# Fitting a nanobody around a proline

A proline sits in a helix on the surface of a bacterial DUF1611 domain-containing protein, flanked by a leucine and a phenylalanine. Its nonpolar ring lay at the heart of the site addressed by this 122-residue nanobody. All structures and outcomes here were computed rather than measured, with each mutation's effect inferred from how a prediction rated the interface.

Target sequence: MTPRLRVVDSITELRPGLDAGCLAVSGSHGGISSAQYAWAARPLLAVFNDAGVGKDRAGLAALPFLQGHGIAACTVGHHSARIGEARSTLDEGVISHCNERALALGAAPGQACAALIERLMGGAG

Starting nanobody: QVQLVESGGGLVQAGGSLRLSCAASGRTDDIILMGWFRQAPGKERDIVAAIAWSSDETYYADSVKGRFTISRDNAKNTVYLQMNSLKPEDTAVYYCNAAFFPRGSGTFYDSWGQGTQVTVSS

Predicted complex (target, then binder):
């Protein structure tokens, strides 16, 4: 089954009950509030921007949070994609961090976000 | 490596209070999230509360909002769960969890405490 792709500038645009199992590419940063909205929708994978204050790495908290809920999550580097713009995440984003479930789906740091999404939608195996 | 040591569990009557503590030791500089999970017999382990290390942003499961408070003491690398107005359905083994992103790593590590039993009698 090919997962549906949701490209949403804000993770709050995911639809609980309707977007379950989707590939969610968002412009949201990877904080806990963003993670809660992703969790409510039960996507197959959620992609965030790793924007944070550097030393605190606040944009990474979503990854362990979502892993604790059984959801694959990764971020794109904030230098590679414009925060708040999901098309930038998808088209320009370079994966920067992954939780274990995202690694199991084949996500890897340094990978183009578009390449990951294309592969998960059945483009290349 | 980070080690987590939990304390504060026990038996309490419904309506009572307990305070759980989780002390982190070892390589604590890279902690990004700490939290409490619980597992009742025959159920999956569920998140109860979490605190983001850099922002102090907190999360609470709906079942505990208004009754439980997560807090931390950075000087001691310790996280607390103050549990008030306890109900029999809060009975579970409570686990502390810490997530760490080492600098330069593209992935994180989890540490878990041993678990502490909380039993709420009716």
């Amino acid at each position: 089954m090919t997962p549906r792709l949701r490209v949403v500038d804000s993770i709050t645009e995911l639809r609980p009950g309707l977007d379950a199992g989707c590939l969610a590419v968002s412009g949201s940063h990877g904080g806990i509030s963003s993670a809660q909205y992703a969790w409510a929708a039960r996507p197959l994978l959620a992609v965030f921007n790793d924007a944070g204050v550097g030393k605190d790495r606040a944009g990474l908290a979503a990854l362990p949070f979502l892993q604790g809920h059984g959801i694959a999550a990764c971020t794109v580097g904030h230098h590679s994609a414009r925060i708040g713009e999901a098309r930038s995440t998808l088209d320009e984003g370079v994966i920067s961090h992954c939780n274990e479930r995202a690694l199991a789906l084949g996500a890897a740091p340094g990978q183009a976000c578009a390449a990951l999404i294309e592969r998960l939608m059945g483009g290349a195996g | 490596q980070v080690q987590l040591v939990e304390s504060g569990g026990g038996l309490v009557q419904a309506g009572g209070s307990l305070r759980l503590s989780c002390a982190a030791s070892g390589r604590t500089d890279d902690i990004i999230l700490m939290g409490w999970f619980r597992q009742a017999p025959g159920k999956e382990r569920d998140i109860v509360a979490a605190i983001a290390w850099s922002s102090d942003e907190t999360y609470y499961a709906d079942s505990v909002k208004g009754r439980f408070t997560i807090s931390r003491d950075n000087a001691k690398n310790t996280v607390y769960l103050q549990m008030n107005s306890l109900k029999p359905e809060d009975t579970a083994v409570y686990y502390c969890n810490a997530a760490f992103f080492p600098r330069g790593s593209g992935t994180f590590y989890d540490s878990w405490g041993q678990g502490t039993q909380v039993t709420v009698s009716s």

Residues are numbered sequentially along each chain, without an antibody numbering scheme.

In the starting model, the proline, target Pro64, was surrounded by binder Ile32 and Leu33 from the first binding loop, CDR1, and Ala99 and Phe108 from CDR3. Binder Phe101 lay against target Leu60, Leu63 and His97, while binder Tyr59 in CDR2 met target Gln36, Trp39 and Phe65. This design was the first running best.

## Candidate 1

The Asp30Gly + Ser54Arg + Phe108Thr variant was predicted to bind far less strongly. It could not be placed reliably on the target and was dropped.

Binder Phe108 had rested against target Leu63, Pro64, Gln67 and Asn99, a surface that a small, polar threonine would struggle to cover. That is a plausible cause, though binder Ser54 had also touched the target, at Asp56. Binder Asp30 had no lasting contact.

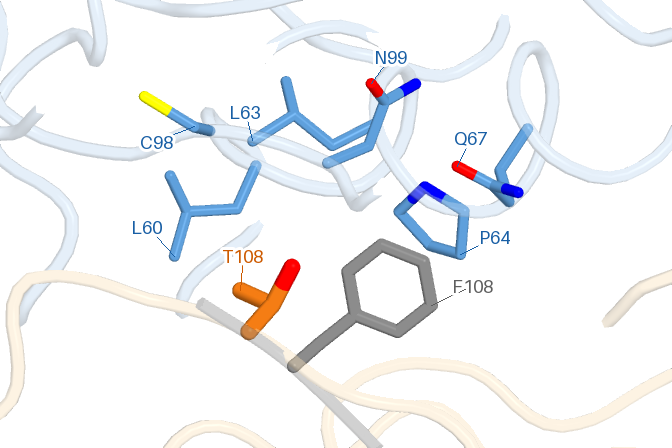
Phe108Thr near target Leu63, Pro64, Gln67 and Asn99, with the old side chain gray, the new one orange and target residues blue. Throughout, dashed lines are the polar contacts of just the one model drawn; the discussion ignores those that don't recur across predictions.

## Candidate 2

Consider Arg103Glu + Ser105Thr, which worsened predicted binding. In CDR3, binder Arg103 had pressed against target Arg57, bringing like charges together, and glutamate replaced that pairing with a salt bridge. Binder position 105 grazed target His97 as either serine or threonine. The contacts did not explain the decline, and neither mutation was kept.

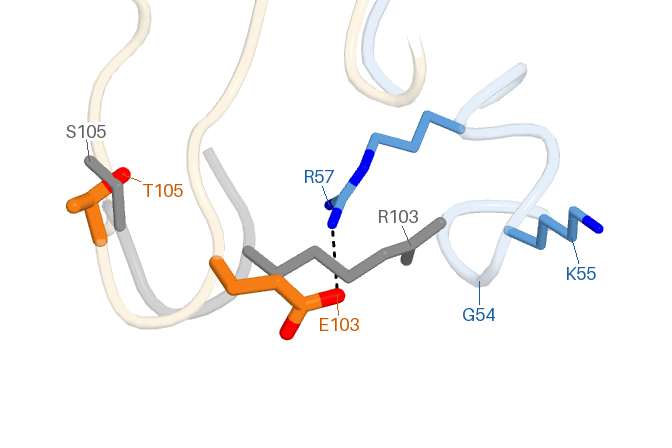
Arg103Glu + Ser105Thr with target Gly54, Lys55 and Arg57.

## Candidate 3

For Asp30Tyr + Thr107Ile, the prediction was that binding roughly held. The new CDR1 tyrosine only brushed target Arg57. The CDR3 isoleucine kept threonine's contact with target Leu103 and reached target Pro109, but binder Phe108 lost touch with target Leu63. Gain and loss may have cancelled, and the starting design stayed.

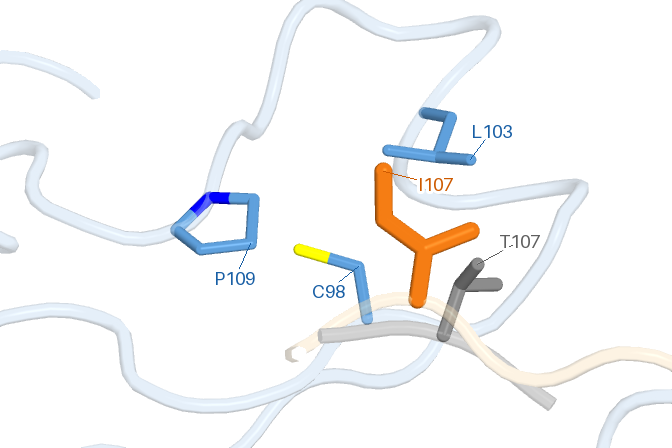
Thr107Ile with target Cys98, Leu103 and Pro109.

## Candidate 4

Phe101Asp + Phe108Trp + Asp110Glu vs. the running best: far weaker in the prediction. No dependable pose emerged, and the set was discarded.

Both CDR3 phenylalanines had covered largely nonpolar surface. Aspartate would bring a charge to target Leu60 and Leu63, while tryptophan might crowd target Pro64. Binder Asp110 had made no stable contact, but none of these effects was isolated.

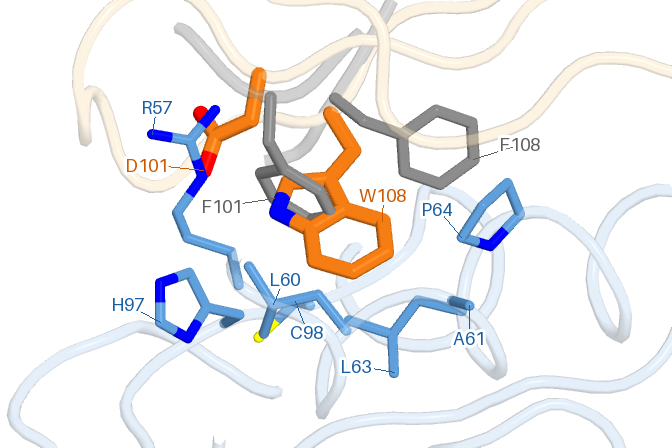
Phe108Trp + Phe101Asp laid onto the earlier design's pose, with target Leu60, Leu63, Pro64 and His97.

## Candidate 5

Ile32Arg + Leu33Ile + Phe101Leu greatly weakened modelled binding. The variant had no convincing placement and was set aside.

Binder Ile32 had touched target Leu60 and Pro64, unpromising neighbours for a charged arginine. Binder Leu33 had met target Ile32, Pro64 and Phe65. Altering its branching while also removing the ring of binder Phe101 may have disturbed the fit further.

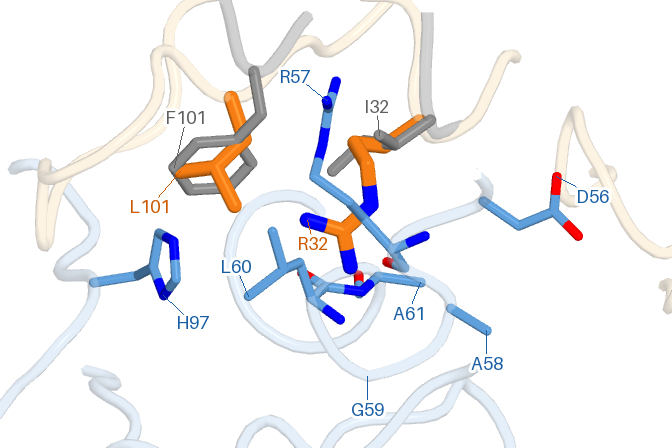
Phe101Leu + Ile32Arg laid onto the earlier design's pose, with target Arg57, Leu60, Ala61 and His97.

## Candidate 6

When Asp30Arg + Tyr59Phe + Ala99Pro was introduced into the running best, predicted binding declined sharply. Binder position 30 still had no regular partner, and positions 59 and 99 kept theirs.

The losses lay elsewhere: binder Leu33 left target Ile32 and Phe65, and the backbone of binder Phe101 lost its hydrogen bond to target Arg57. Proline restricts backbone geometry and may have distorted CDR3, though the other mutations could have contributed. None was retained.

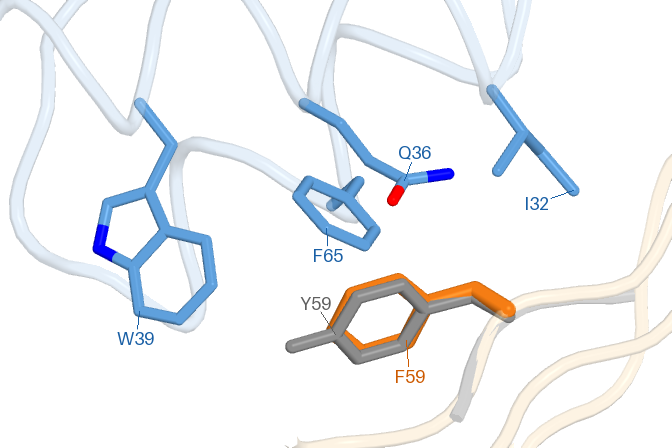
Tyr59Phe with target Ile32, Gln36, Trp39 and Phe65.

## Candidate 7

The Arg103Glu variant was expected to bind about as strongly as the running best. Glutamate removed the like-charge pairing with target Arg57, but this time found no lasting partner, so lost packing may have offset the relief. It was not adopted. The result suggested that the decline in candidate 2 involved Ser105Thr, alone or in combination.

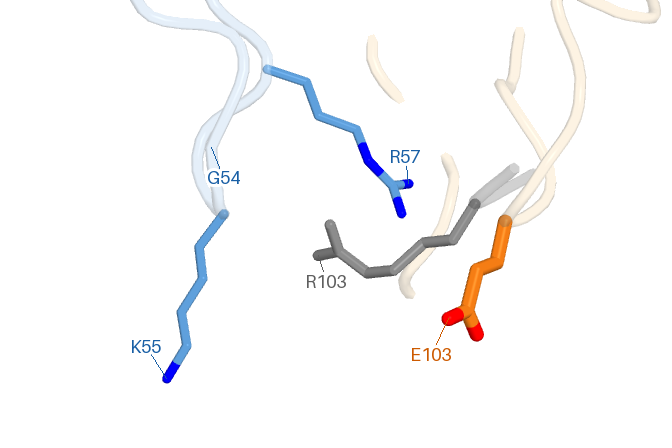
Arg103Glu with target Gly54, Lys55 and Arg57.

## Candidate 8

Consider Ser54Gly + Ser55Asp, which improved computed binding. In CDR2, binder Ser54 had sat against target Asp56, whereas glycine only skimmed that residue and target Ala58. Binder position 55, previously without a partner, now brushed Ala58 too.

Such faint contacts explained little. Glycine permits unusual backbone angles and aspartate suits turns, so the loop may have settled more comfortably. Both mutations entered the running best.

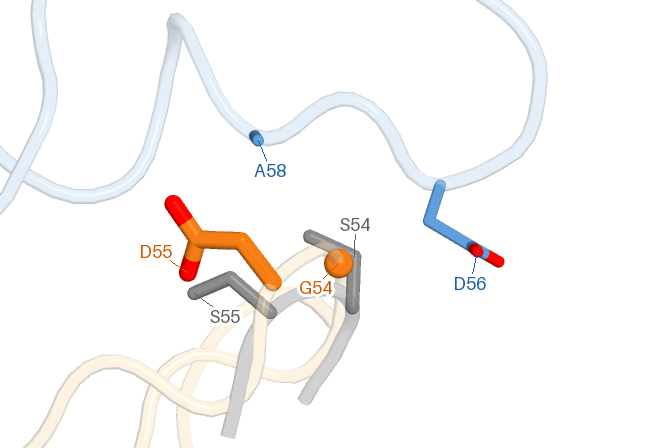
Ser54Gly + Ser55Asp with target Asp56 and Ala58.

## Candidate 9

With Ala99Val, the predicted consequence was much weaker binding. Both side chains touched target Pro64, but with valine present, binder Thr107 lost a hydrogen bond to the backbone of target Cys98.

Here a single mutation was responsible. The space against the proline probably accommodated a methyl group and little more, so a branched side chain could have displaced other parts of CDR3. Alanine stayed.

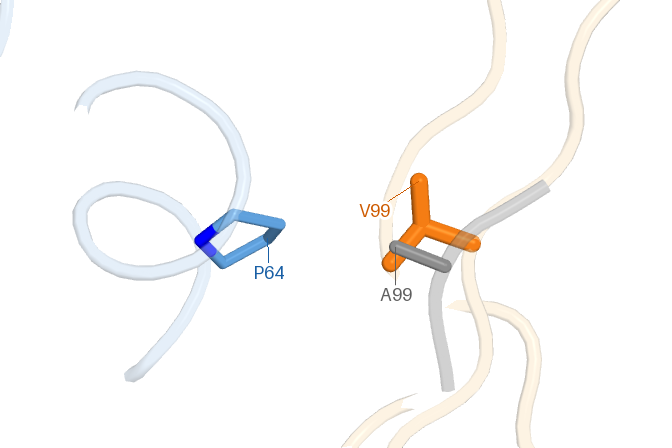
Ala99Val with target Pro64.

## Candidate 10

Ile32Leu + Leu33Tyr + Phe101Ser vs. the running best: much weaker, as modelled. The nanobody's position became uncertain, and the mutations were dropped.

Binder Ile32 and Leu33 had together covered target Leu60, Pro64 and Phe65. Tyrosine may have been too bulky there, while serine could hardly replace binder Phe101 against the target's leucines.

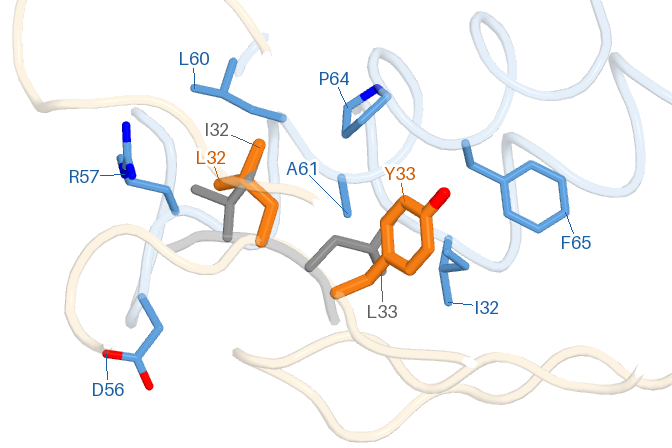
Ile32Leu + Leu33Tyr with target Ile32, Leu60, Pro64 and Phe65.

## Candidate 11

Ala52Trp + Tyr59Ser + Gly106Ile severely weakened predicted binding. It yielded no trustworthy pose and went no further.

Binder Ala52 in CDR2 had just reached target Ile32 and Ala61, and binder Gly106 in CDR3 had shared a backbone hydrogen bond with target Cys98. Enlarging either might have caused crowding, while serine removed the ring that had met target Trp39 and Phe65.

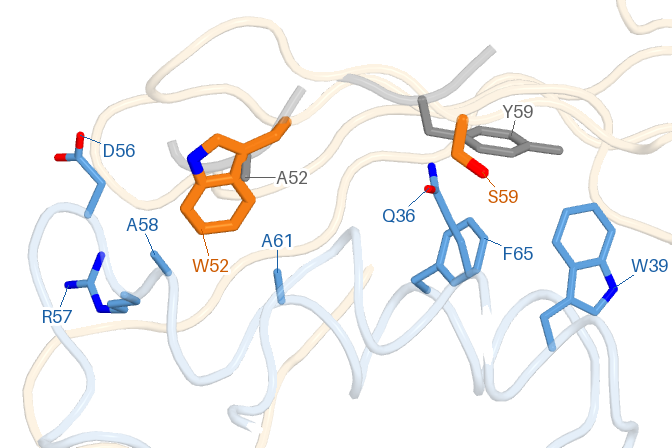
Tyr59Ser + Ala52Trp with target Gln36, Trp39, Ala61 and Phe65.

## Candidate 12

When Phe100Tyr + Arg103Pro + Ser105Ala was introduced, modelled binding improved. Binder Arg103 had hydrogen-bonded to the backbone of target Lys55 while lying against positively charged target Arg57. Proline gave up these interactions, and alanine lost serine's glancing contact with target His97. Binder position 100 had no consistent partner before or after.

New contacts therefore could not explain the gain. Proline may have steadied CDR3 while removing repulsion, but it was not tested alone. All three mutations were carried forward.

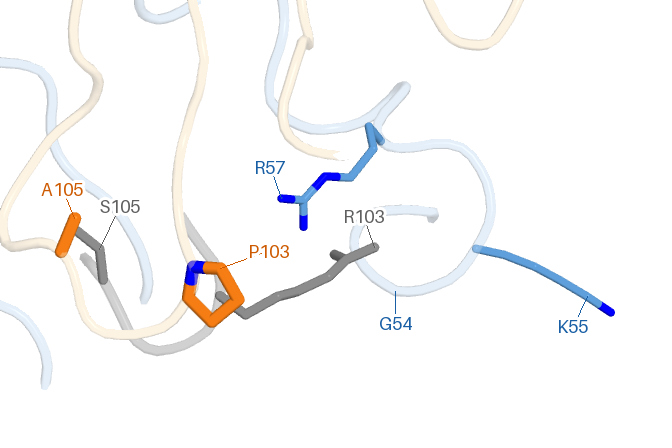
Arg103Pro + Ser105Ala with target Gly54, Lys55 and Arg57.

## Candidate 13

For Asp55Tyr + Phe101Ala + Gly106His, the computed result was a large loss of binding. Tyrosine made fuller contact with target Ala58. Histidine, replacing a glycine that now only grazed the target, touched target Pro109 and hydrogen-bonded to the backbones of target Ser96 and Cys98.

However, binder Ala101 kept only its backbone bond to target Arg57, losing the ring's contacts with target Leu60 and His97. Binder Ile32 also shifted from target Pro64 to Ala61, and binder Thr107 left target Leu103. The lost packing probably outweighed the additions, and the running best stood.

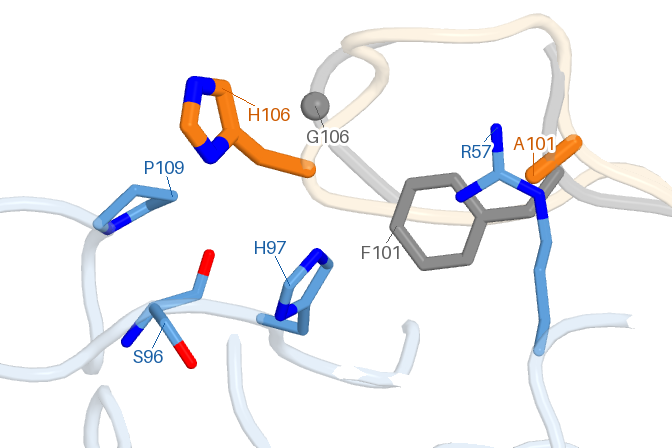
Gly106His + Phe101Ala, with the old binder laid onto the new pose beside target Arg57, Ser96, His97 and Pro109.

## Candidate 14

Glu57Phe + Tyr59Phe + Phe108Asp vs. the running best: predicted to be far weaker. It lacked a reliable pose and was discarded.

Binder Glu57 in CDR2 had hydrogen-bonded to the backbone of target Ile32 and Ser33, which a phenylalanine side chain cannot do. Binder position 59 lost its hydroxyl, and position 108 traded its ring beside target Pro64 for a charge. Any of these could have contributed.

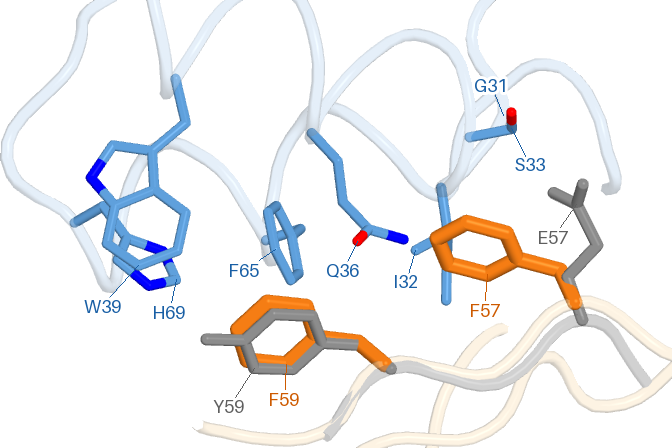
Tyr59Phe + Glu57Phe laid onto the earlier design's pose, with target Ile32, Ser33, Gln36, Trp39 and Phe65.

## Candidate 15

Ala52Val + Gly54Asn greatly reduced expected binding. Valine kept alanine's contact with target Ile32, and asparagine engaged target Asp56 more fully than glycine had. Binder Phe37, in the framework, gained target Gly68, and binder Tyr59 gained target His69.

These contacts did not account for the loss. Larger side chains may have strained CDR2, and neither was kept.

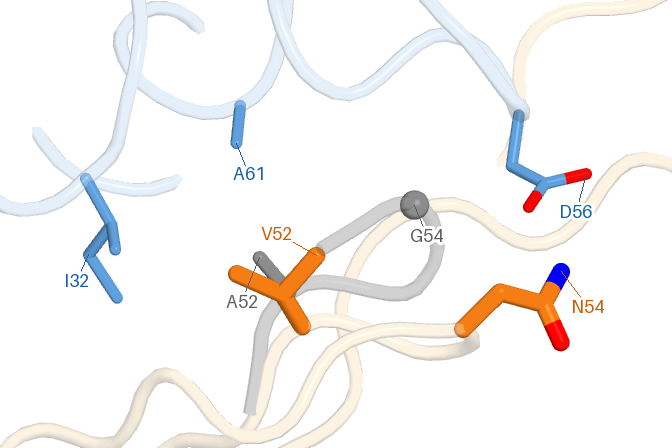
Ala52Val + Gly54Asn with target Ile32, Asp56 and Ala61.

## Candidate 16

When Ile31Trp + Tyr59Phe was introduced, predicted binding declined. In CDR1, tryptophan lost isoleucine's faint contact with target Arg57. Phenylalanine preserved tyrosine's contacts with target Gln36, Trp39 and Phe65. It remained unclear whether the added bulk or the missing hydroxyl mattered, and the running best was unchanged.

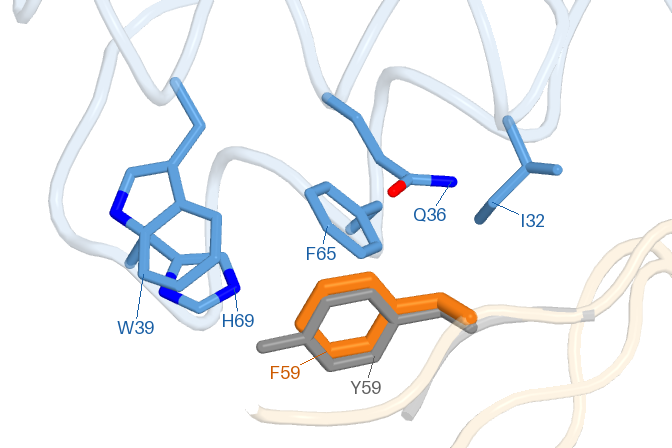
Tyr59Phe with target Gln36, Trp39, Phe65 and His69.

## Candidate 17

The Ile32Val variant was predicted to bind more strongly. Binder Ile32 had touched target Arg57, Leu60 and Pro64. Valine, one carbon smaller, sat against target Ala61 and Pro64, while binder Tyr59 gained target His69.

The trim may have let CDR1 fit the helix more snugly while remaining nonpolar. This mutation earned the credit alone and joined the running best.

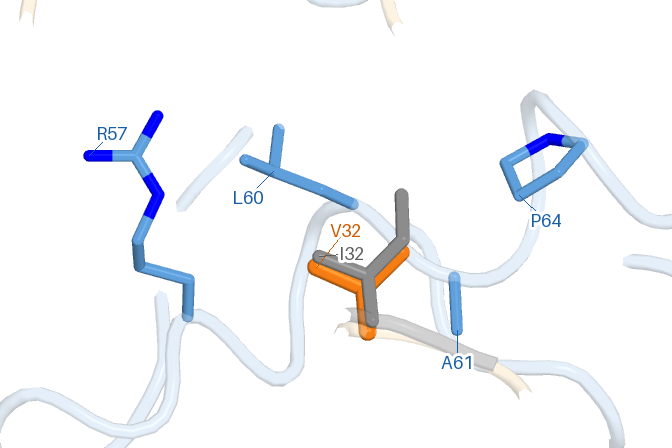
Ile32Val with target Arg57, Leu60, Ala61 and Pro64.

## Candidate 18

Consider Ala105Ser, which left modelled binding essentially unchanged. Either residue only brushed target His97, and alanine was retained. This reversal suggested that the gain in candidate 12 owed more to Phe100Tyr, Arg103Pro or both.

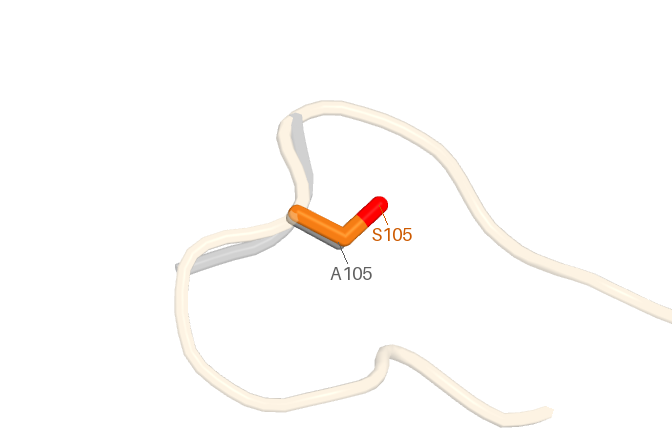
Ala105Ser, with no target residue close enough to be drawn.

## What this target wants

The overall best was candidate 17, predicted to bind far more strongly than the starting design, with a confidently modelled interface. It carried Ile32Val + Ser54Gly + Ser55Asp + Phe100Tyr + Arg103Pro + Ser105Ala.

Final nanobody: QVQLVESGGGLVQAGGSLRLSCAASGRTDDIVLMGWFRQAPGKERDIVAAIAWGDDETYYADSVKGRFTISRDNAKNTVYLQMNSLKPEDTAVYYCNAAYFPPGAGTFYDSWGQGTQVTVSS

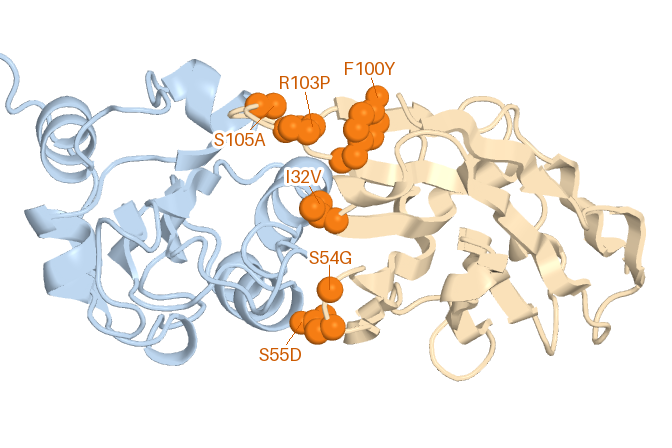
The final complex, with the target pale blue, the binder pale orange and side chains that differ from the start as orange spheres.

The predictions favored a close nonpolar fit around target Pro64, supplied by binder Val32, Leu33, Ala99 and Phe108, with binder Phe101 covering target Leu60, Leu63 and His97. The clearest evidence concerned size: valine beat isoleucine at binder position 32, and alanine far outperformed valine at 99. Every candidate that replaced Phe101 or Phe108 fared much worse, though always alongside other mutations.

Around that core, the favored design kept aromatic binder Tyr59 against target Trp39 and Phe65, and hydrogen bonds from binder Glu57, Gly106 and Thr107 to the target's backbone. More tentatively, the predictions preferred small residues at binder positions 52 and 54, with aspartate at 55 and proline at 103.

They argued against putting charge into the nonpolar core, removing its rings or enlarging its small residues. Extra contacts alone were a poor guide, since a new salt bridge and new hydrogen bonds both appeared in candidates predicted to bind less strongly.